# Mutating an antibody Fv against a DUF2835 family protein

The target was a DUF2835 family protein from Gammaproteobacteria, possibly a single domain of the full protein. The modelled site combined its N-terminal loop, a patch of strand residues and an arginine-bearing helix.

Target sequence: MSNPGPAVSSIDVRLSIPAQEYLRLYQSGVANVSAVAVDGRRVQFPSRALRPFVTHQGVVGMFRLYLDEDNRLVNLVRV

Starting Fv: VH: EVQLLESGGDLIQPGGSLRLSCAASGVTISNNLLSWVRQAPGKGLEWVSIIQIGGNTYYADSVKGRFTISRDNSKNTLYLQMHSLRAEDTAVYYCARSWLFYGMDVWGKGTTVTVSS VL: DIVMTQSPSFLSASVGDRVTITCRASQGISKYLAWYQQKPGKAPKLLIQAASTLQSGVPSRFSGSGSGTEFTLTISSLQPEDFATYYCQQADEYPYTFGQGTKVEIK

Computed backbone of the complex, before any changes:
């Protein structure tokens, strides 16, 4: 298990995860979030990557996932 | 092969400003996460700042509002702009390739900043 | 901020000894912990990431274990070149934070 490589692609997802749902995922420790991207493809990524964006309203907004050559998450930003 | 080379460290008076540079080769900085880490003389390591792909930045509390991390993609160079320097900012400053959830696997040799009256 | 506490801060050991360094996090960080080696005048070198994954080119006498809040770095048979300071670092959330370091001296 090595570090991801450099980012070579990105995919945008819109999220609306209620705060209680996110807390449950976070407390489980290793849960993935599944979402449908703007372009219609399904994506999964670690729920812990969303922690910087959590509010009392949960995780809401448009996010850009940067992916390496093997489709591993390099980082995730709110756009 | 990824290489990082810091420069711009100097002797400066308190309240002064200084910009550090980190020239990267073998990697495109716009596709990577990069951090600054510092080490005061005889002390441990302190993470200072990170710039993410897409431009988001994060800072240690000790430097928020005084330091700005940035990059120039055309020069493949990372910067740390430091203002309002204090004696406790005296350190060797390293740039390092960073990752979400993983350690920093490539480090520069460091550049020394000394803040002294 | 997540406080990382190493123990011991200093140790003296002989070549061939088994050395264990402990790192504790002030809150759970899952497996997102790295270990570094630093020799005087040099930049840190990443040894282990994700608590237990050995980096390429790092001798197999180094190993890591743990999850949650308690982690260990083990050197199974200390060599003269292992004289250095060792740091742990959590990579779970910003700001990233390091332990205070463990200086290993050879008797």
């Amino acid at each position: 298990m090595s570090n991801p490589g450099p980012a070579v692609s990105s995919i945008d997802v819109r999220l609306s995860i209620p705060a209680q749902e996110y807390l449950r995922l976070y407390q489980s420790g290793v849960a993935n979030v599944s979402a449908v991207a703007v372009d219609g493809r399904r994506v999964q990524f670690p729920s812990r990557a969303l922690r910087p964006f959590v509010t009392h309203q949960g995780v809401v907004g448009m996010f850009r996932l940067y992916l390496d050559e093997d489709n591993r998450l390099v980082n995730l930003v709110r756009v | 092969e990824v290489q990082l080379l810091e420069s711009g460290g100097d002797l400066i008076q308190p309240g002064g400003s200084l910009r550090l540079s980190c020239a990267a080769s073998g990697v495109t900085i716009s596709n990577n996460l990069l951090s600054w880490v510092r080490q005061a003389p005889g002390k441990g390591l302190e993470w200072v700042s990170i710039i993410q792909i897409g431009g988001n930045t994060y800072y240690a509390d000790s430097v928020k509002g005084r330091f700005t991390i940035s990059r120039d993609n055309s020069k493949n160079t990372l910067y740390l702009q430091m203002h309002s320097l204090r004696a406790e900012d005296t350190a060797v400053y390293y740039c390092a390739r960073s990752w979400l959830f993983y350690g920093m696997d490539v480090w520069g040799k460091g550049t020394t900043v000394t803040v002294s009256s | 901020d997540i406080v990382m506490t190493q123990s011991p801060s200093f140790l003296s050991a002989s070549v061939g000894d088994r050395v264990t360094i402990t790192c504790r996090a002030s809150q759970g960080i899952s497996k997102y912990l790295a270990w570094y080696q630093q020799k005087p005048g040099k930049a840190p070198k990443l040894l282990i990431q994700a608590a237990s994954t050995l980096q390429s080119g790092v001798p197999s006498r180094f190993s890591g274990s743990g999850s949650g809040t308690e982690f260990t770095l083990t050197i199974s048979s200390l060599q003269p070149e292992d004289f250095a300071t060792y740091y742990c670092q959590q990579a779970d959330e910003y700001p990233y934070t390091f332990g205070q370091g463990t200086k290993v001296e050879i008797k």

Binding was never measured, and all structures and outcomes described here were computed. Residues are numbered sequentially along each chain, not by an antibody scheme.

In the starting model, heavy-chain N31, W99 and Y102 and light-chain Q49 met the target's N-terminal loop between N3 and A7. Heavy-chain L33, Q52, I53, N56 and L100 covered the strand patch of target Y66, V74, N75 and V77. At the helix, heavy-chain F101 lay against target R48 and A49, while light-chain D92 and E93 formed salt bridges with the arginines. Each mutant was made from, and compared with, the best design so far, termed the template.

## Heavy-chain L34M/W99A

In CDR-H1, L34 had no stable target contact, whereas W99 in CDR-H3 rested on target N3, P4 and G5. The mutant ranked higher and became the template. A99 touched target P4 and V74, and heavy-chain N32 reached target P6. Heavy-chain L100 gained contact with target A49 and a backbone-to-backbone hydrogen bond with target V74. Removing the bulky indole may have let CDR-H3 settle closer, although an internal effect of M34 could not be excluded.

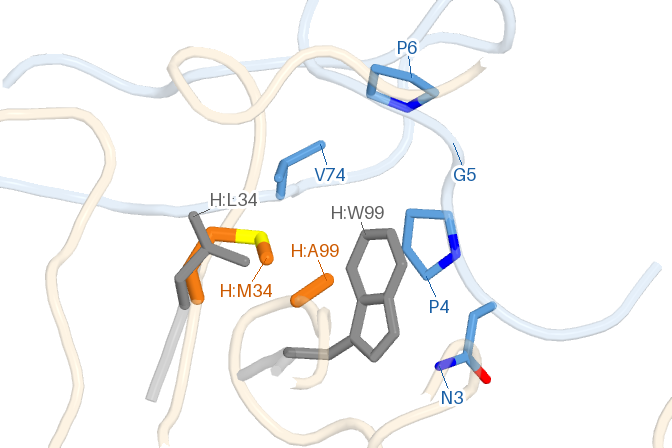
Heavy-chain W99A and L34M are shown with old side chains in gray, new ones in orange, and target N3, P4, G5, P6 and V74 in blue. Only one of the repeated predictions is pictured each time, with dashes for its possible hydrogen bonds; only those that persist from model to model count as bonds in the text.

## Heavy-chain F101E / light-chain G28K

Heavy-chain F101 lay against target P46, R48 and A49, and light-chain G28 grazed target R48. Predicted affinity fell sharply, and the mutant could not be placed reliably. Glutamate may have been a poor substitute for aromatic packing, or the lysine may have been repelled by the arginine.

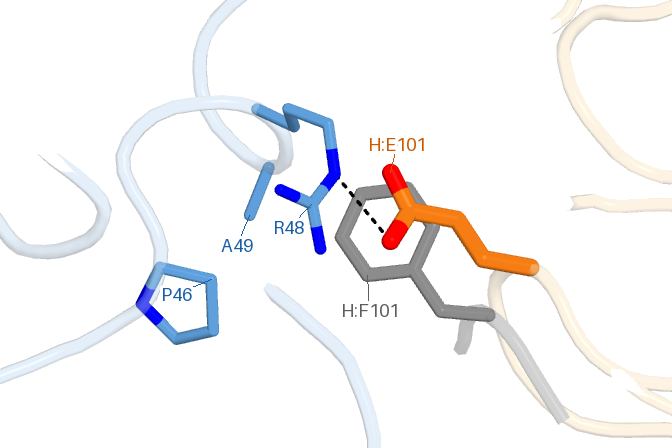
Heavy-chain F101E is shown with target P46, R48 and A49.

## Heavy-chain N31K/N56T

N31 touched target P6 and A7 and hydrogen-bonded to the A7 backbone, while N56 had no persistent contact in this template. The ranking was essentially unchanged, and the template was kept. K31 retained the contact with target P6 and the backbone-to-backbone bond to A7. That bond needs no particular side chain, which probably explained the tolerance.

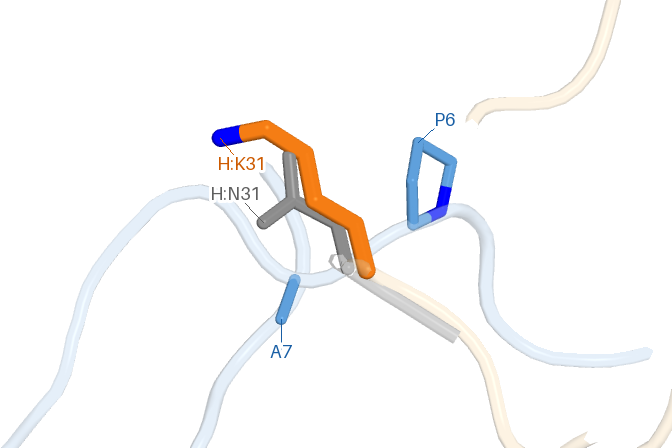
Heavy-chain N31K is shown beside target P6 and A7.

## Heavy-chain F101Y / light-chain Q49E

Heavy-chain F101 covered target P46, R48 and A49, and the light-chain framework residue Q49 brushed target S2 and N3. This mutant was far inferior by the score and had no dependable binding geometry. The added hydroxyl or the new charge may have been costly to bury, but their effects were not separated.

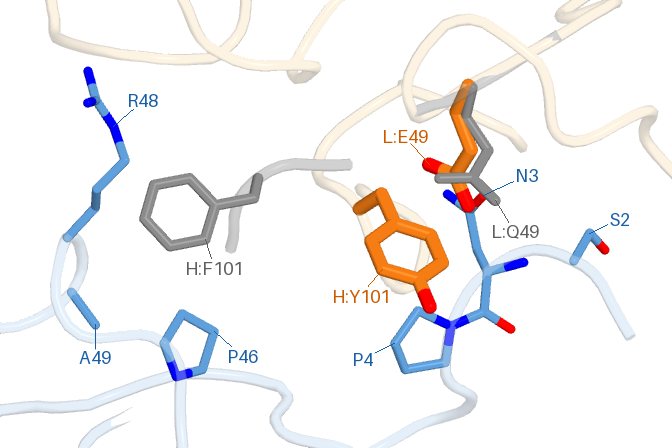
Heavy-chain F101Y and light-chain Q49E are overlaid on the template's pose near target S2, N3, P46, R48 and A49.

## Heavy-chain I53L/R97G

I53 in CDR-H2 sat against target Y66 and V74, and R97 in CDR-H3 hydrogen-bonded to the backbone of target P4. The pair underperformed severely in silico, leaving the complex uncertain. Glycine cannot supply a side-chain hydrogen bond and may have loosened CDR-H3, while leucine's different branching may have fitted the strand patch poorly.

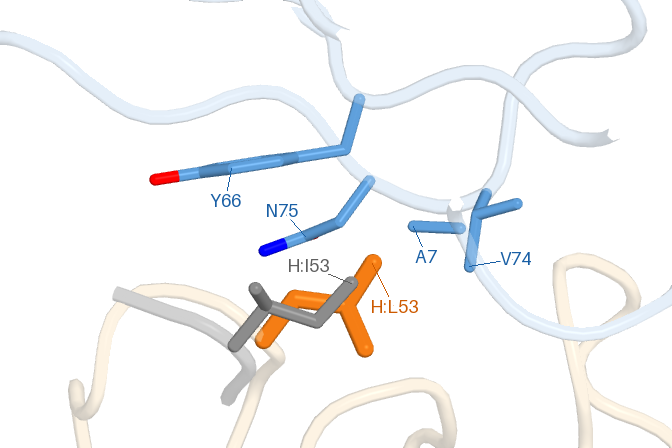
Heavy-chain I53L is overlaid on the template's pose with target A7, Y66, V74 and N75.

## Heavy-chain N32Y / light-chain Y32Q

Heavy-chain N32 contacted target P6, and light-chain Y32 leaned on target R48. Predicted affinity rose, and both mutations were carried forward. Heavy-chain Y32 spanned target G5 and P6, whereas light-chain Q32 only skimmed R48. New hydrogen bonds joined heavy-chain Y102 to target R72 and light-chain T53 to the backbone of target M1. Heavy-chain A99 shifted from target P4 to N3, and heavy-chain N31 lost some contact with target A7. An aromatic ring plausibly suited the exposed glycine-proline surface, though either mutation could have contributed.

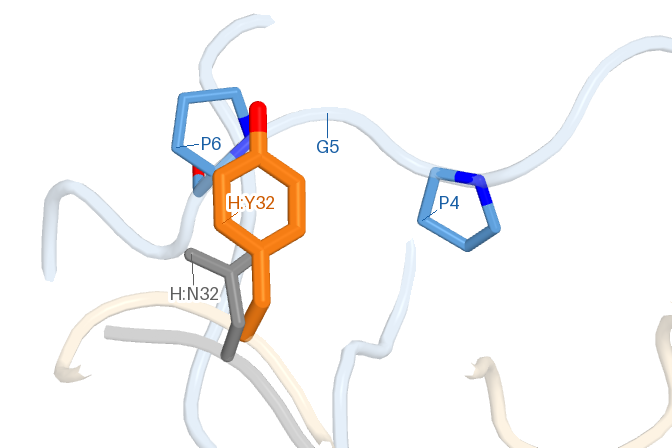
Heavy-chain N32Y is shown with target P4, G5 and P6.

## Heavy-chain L33I/G54P

L33 rested on target V74 and N75, and G54 lightly touched target Y66 and V77. The mutant ranked far lower. It adopted a different pose, with I33 against target Q44 and P54 just reaching target S28. Altered branching or proline's constrained backbone may have spoiled the fit to the strand patch.

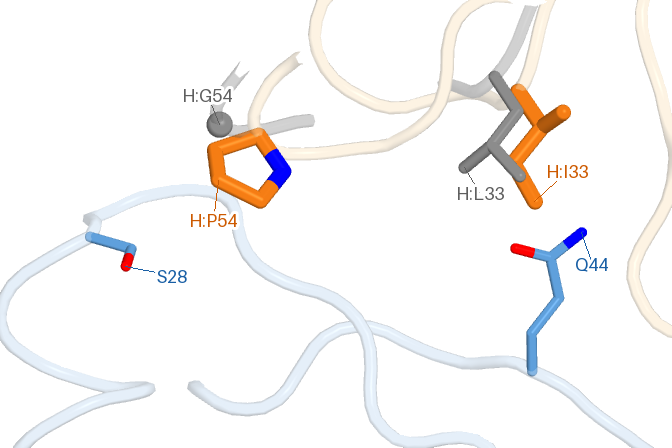
Heavy-chain L33I/G54P is shown near target S28 and Q44, with the template superposed on the mutant's pose.

## Heavy-chain D105H / light-chain Q49N

Both original residues met target N3, heavy-chain D105 marginally and light-chain Q49 through a hydrogen bond. Predicted affinity stayed about level, so neither mutation was adopted. H105 lay against target N3, and both new residues hydrogen-bonded to it, but heavy-chain Y32 lost contact with target G5. The gain and loss may have cancelled.

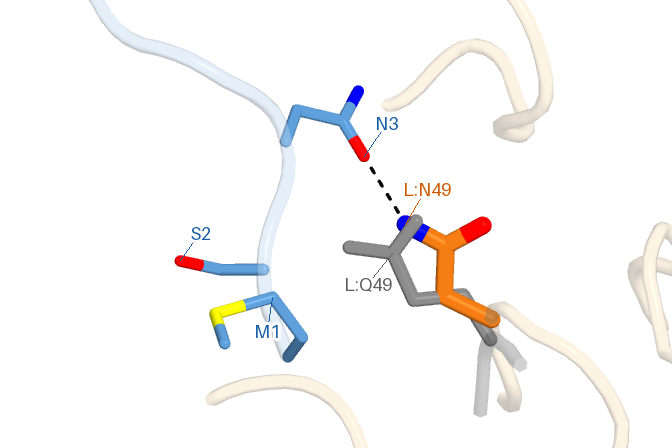
Light-chain Q49N is shown beside target M1, S2 and N3.

## Light-chain Q49Y/D92Y

Q49 hydrogen-bonded to target N3, and D92 in CDR-L3 formed salt bridges with target R48 and R51. The mutations were expected to reduce affinity greatly. No reliable complex emerged. Losing the charge that complemented both arginines was a plausible cause, as was crowding of the target's N-terminus by Y49.

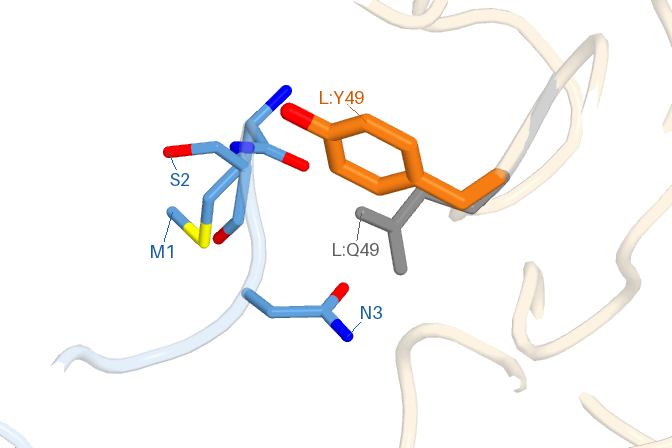
Light-chain Q49Y is overlaid on the template's pose near target M1, S2 and N3.

## Heavy-chain I53Q / light-chain E93S

Heavy-chain I53 contacted target Y66 and V74 and bonded through its backbone to N75, while light-chain E93 formed a salt bridge with target R51. By the score, the mutant was markedly inferior. Q53 still touched target Y66 and hydrogen-bonded to N75 but lost V74. S93 scarcely reached target R51, and light-chain T53 lost its bond to target M1. Reduced nonpolar packing, the missing salt bridge or both probably contributed.

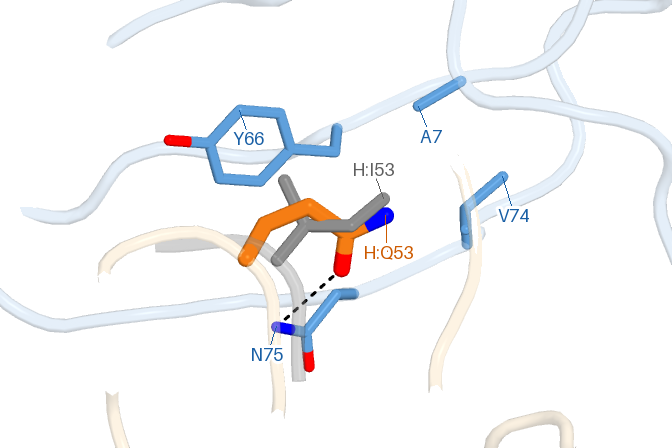
Heavy-chain I53Q is shown with target A7, Y66, V74 and N75.

## Heavy-chain G54L/N56V

In CDR-H2, G54 grazed target Y66 and V77, and N56 lay against V77. Predicted affinity fell steeply, and the model did not settle on a pose. The loop may have needed glycine's small size or backbone freedom, although the valine could also have interfered.

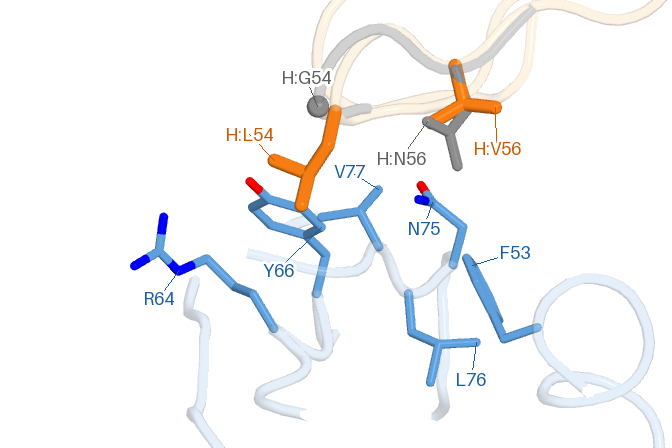
Heavy-chain G54L/N56V is overlaid on the template's pose near target F53, R64, Y66 and V77.

## Heavy-chain A99G/D105Q

A99 sat against target N3, which D105 touched only lightly. This mutant ranked well below the template, and its placement was uncertain. Such modest contacts did not explain so large a drop; a change in CDR-H3 conformation was one possibility.

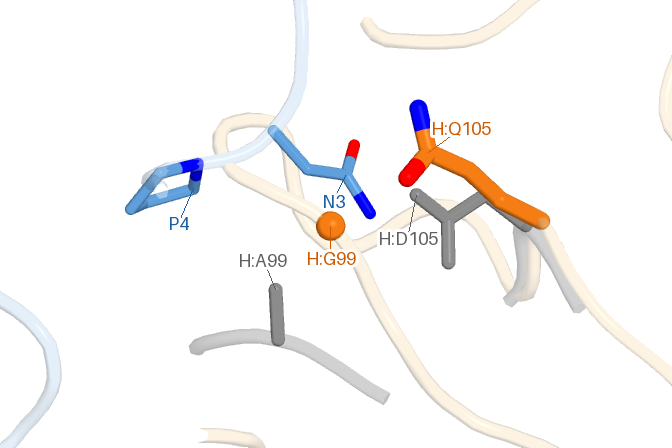
Heavy-chain A99G/D105Q is overlaid on the template's pose beside target N3 and P4.

## Heavy-chain Y32D / light-chain T53R

Heavy-chain Y32 covered target G5 and P6, while light-chain T53 in CDR-L2 touched target M1 and hydrogen-bonded to its backbone. In silico, the mutant underperformed by a wide margin and gave no trustworthy pose. Aspartate offers little surface for packing against proline, and arginine may have been too long or too positive beside the target's N-terminus.

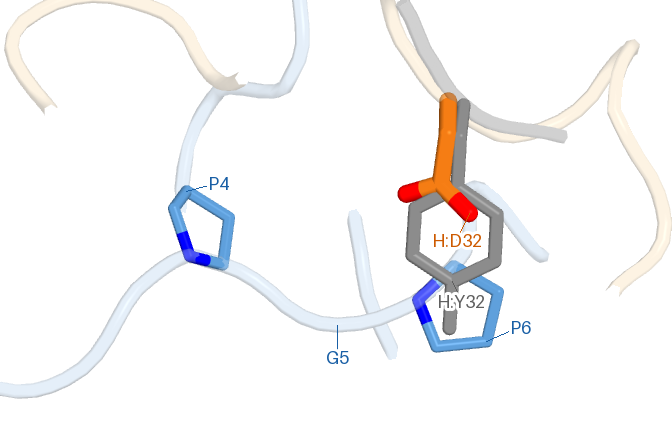
Heavy-chain Y32D is overlaid on the template's pose with target P4, G5 and P6.

## Heavy-chain Y32H/L33M

Y32 lay across target G5 and P6, and L33 across target V74 and N75. The outcome was a large fall in predicted affinity. Of those target partners, H32 kept only P6 and M33 only N75, and light-chain T53 lost its bond to target M1. Heavy-chain A99 moved from target N3 to P4, while heavy-chain L100 and D105 gained contact with target L73 and N3, respectively. These gains apparently could not offset the thinner CDR-H1 coverage.

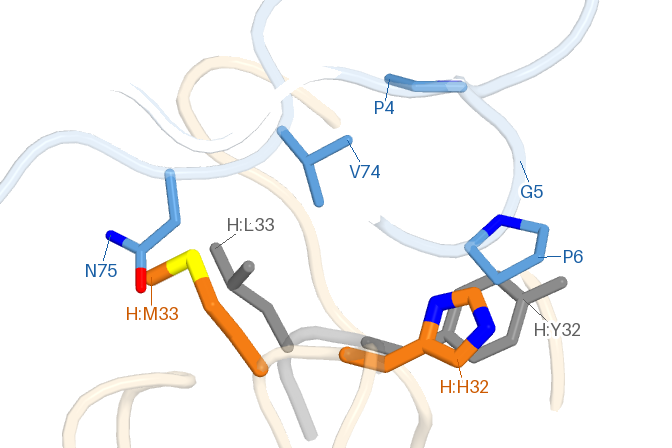
Heavy-chain Y32H/L33M is shown with target P4, G5, P6, V74 and N75.

## Heavy-chain I53V/N56T

I53 contacted target Y66 and V74, with a backbone hydrogen bond to N75, and N56 rested on target V77. The mutant outperformed the template in silico and replaced it. V53 kept target Y66 and the bond to N75 while trading V74 for A7; T56 only brushed target V77. Valine preserved a nonpolar, β-branched shape with less bulk, which may have improved the fit. N56T had appeared in a neutral pair on an earlier template, which suggested, without establishing, that I53V mattered more.

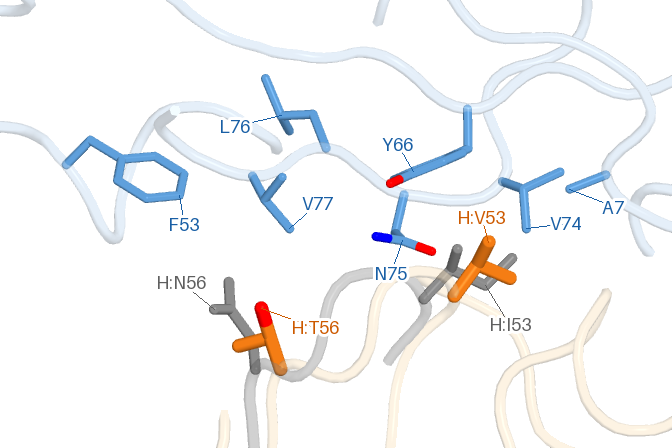
Heavy-chain I53V/N56T is shown with target A7, Y66, V74, N75 and V77.

## Heavy-chain G54L/L100V

G54 made glancing contact with target Y66, and L100 lay against target N75. The mutant ranked much lower and could not be positioned with confidence. Every mutant that replaced G54 had fared similarly, consistent with a need for glycine, although shortening L100 may also have cost packing.

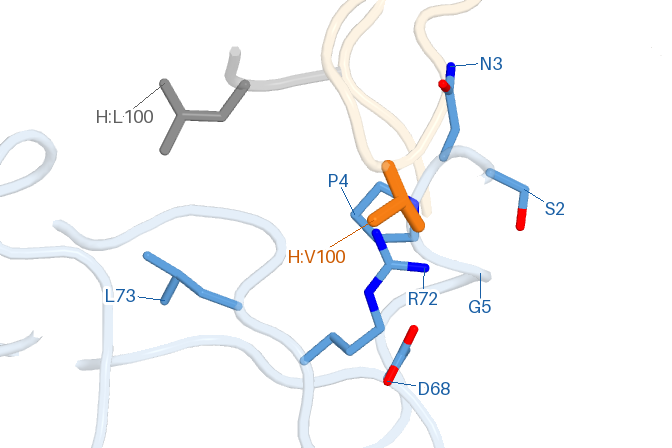
Heavy-chain L100V is overlaid on the template's pose near target N3, P4, D68, R72 and L73.

## Heavy-chain N32Y/L34M/I53V/N56T/W99A / light-chain Y32Q

The best design overall combined these mutations. It ranked far higher than the starting Fv, and its interface was predicted with confidence.

Final Fv: VH: EVQLLESGGDLIQPGGSLRLSCAASGVTISNYLMSWVRQAPGKGLEWVSIIQVGGTTYYADSVKGRFTISRDNSKNTLYLQMHSLRAEDTAVYYCARSALFYGMDVWGKGTTVTVSS VL: DIVMTQSPSFLSASVGDRVTITCRASQGISKQLAWYQQKPGKAPKLLIQAASTLQSGVPSRFSGSGSGTEFTLTISSLQPEDFATYYCQQADEYPYTFGQGTKVEIK

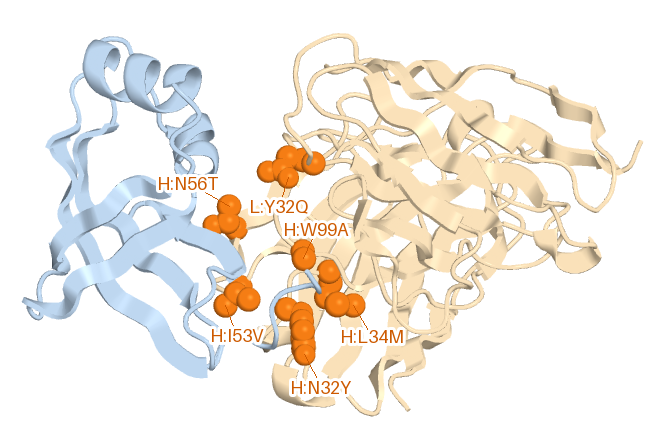
The whole final complex is shown with the target in pale blue, the binder in pale orange and side chains that differ from the start as orange spheres.

## What the target wants from a binder

Because mutations came in pairs, preferences at single positions remained inferences. Along the target's N-terminal loop, the predictions favored tyrosine at heavy-chain 32 over target G5 and P6, and a small alanine at heavy-chain 99. Heavy-chain N31 paired with the backbone of target A7, while light-chain Q49 and the heavy-chain G103 backbone hydrogen-bonded to target N3. Heavy-chain Y102 linked this loop to target R72.

On the strand patch of target Y66, V74 and N75, they favored closely fitted aliphatic residues in the heavy chain: leucine at 33 and 100, and valine at 53 next to glycine at 54. At the helix, they favored heavy-chain F101 against target R48 and A49, with acidic light-chain residues at 92 and 93 opposite target R48 and R51.

The predictions disfavored mutants that removed either acid, replaced heavy-chain L33, G54 or F101, put aspartate or histidine at heavy-chain 32, put leucine or glutamine at heavy-chain 53, or introduced glycine at heavy-chain 97 or 99.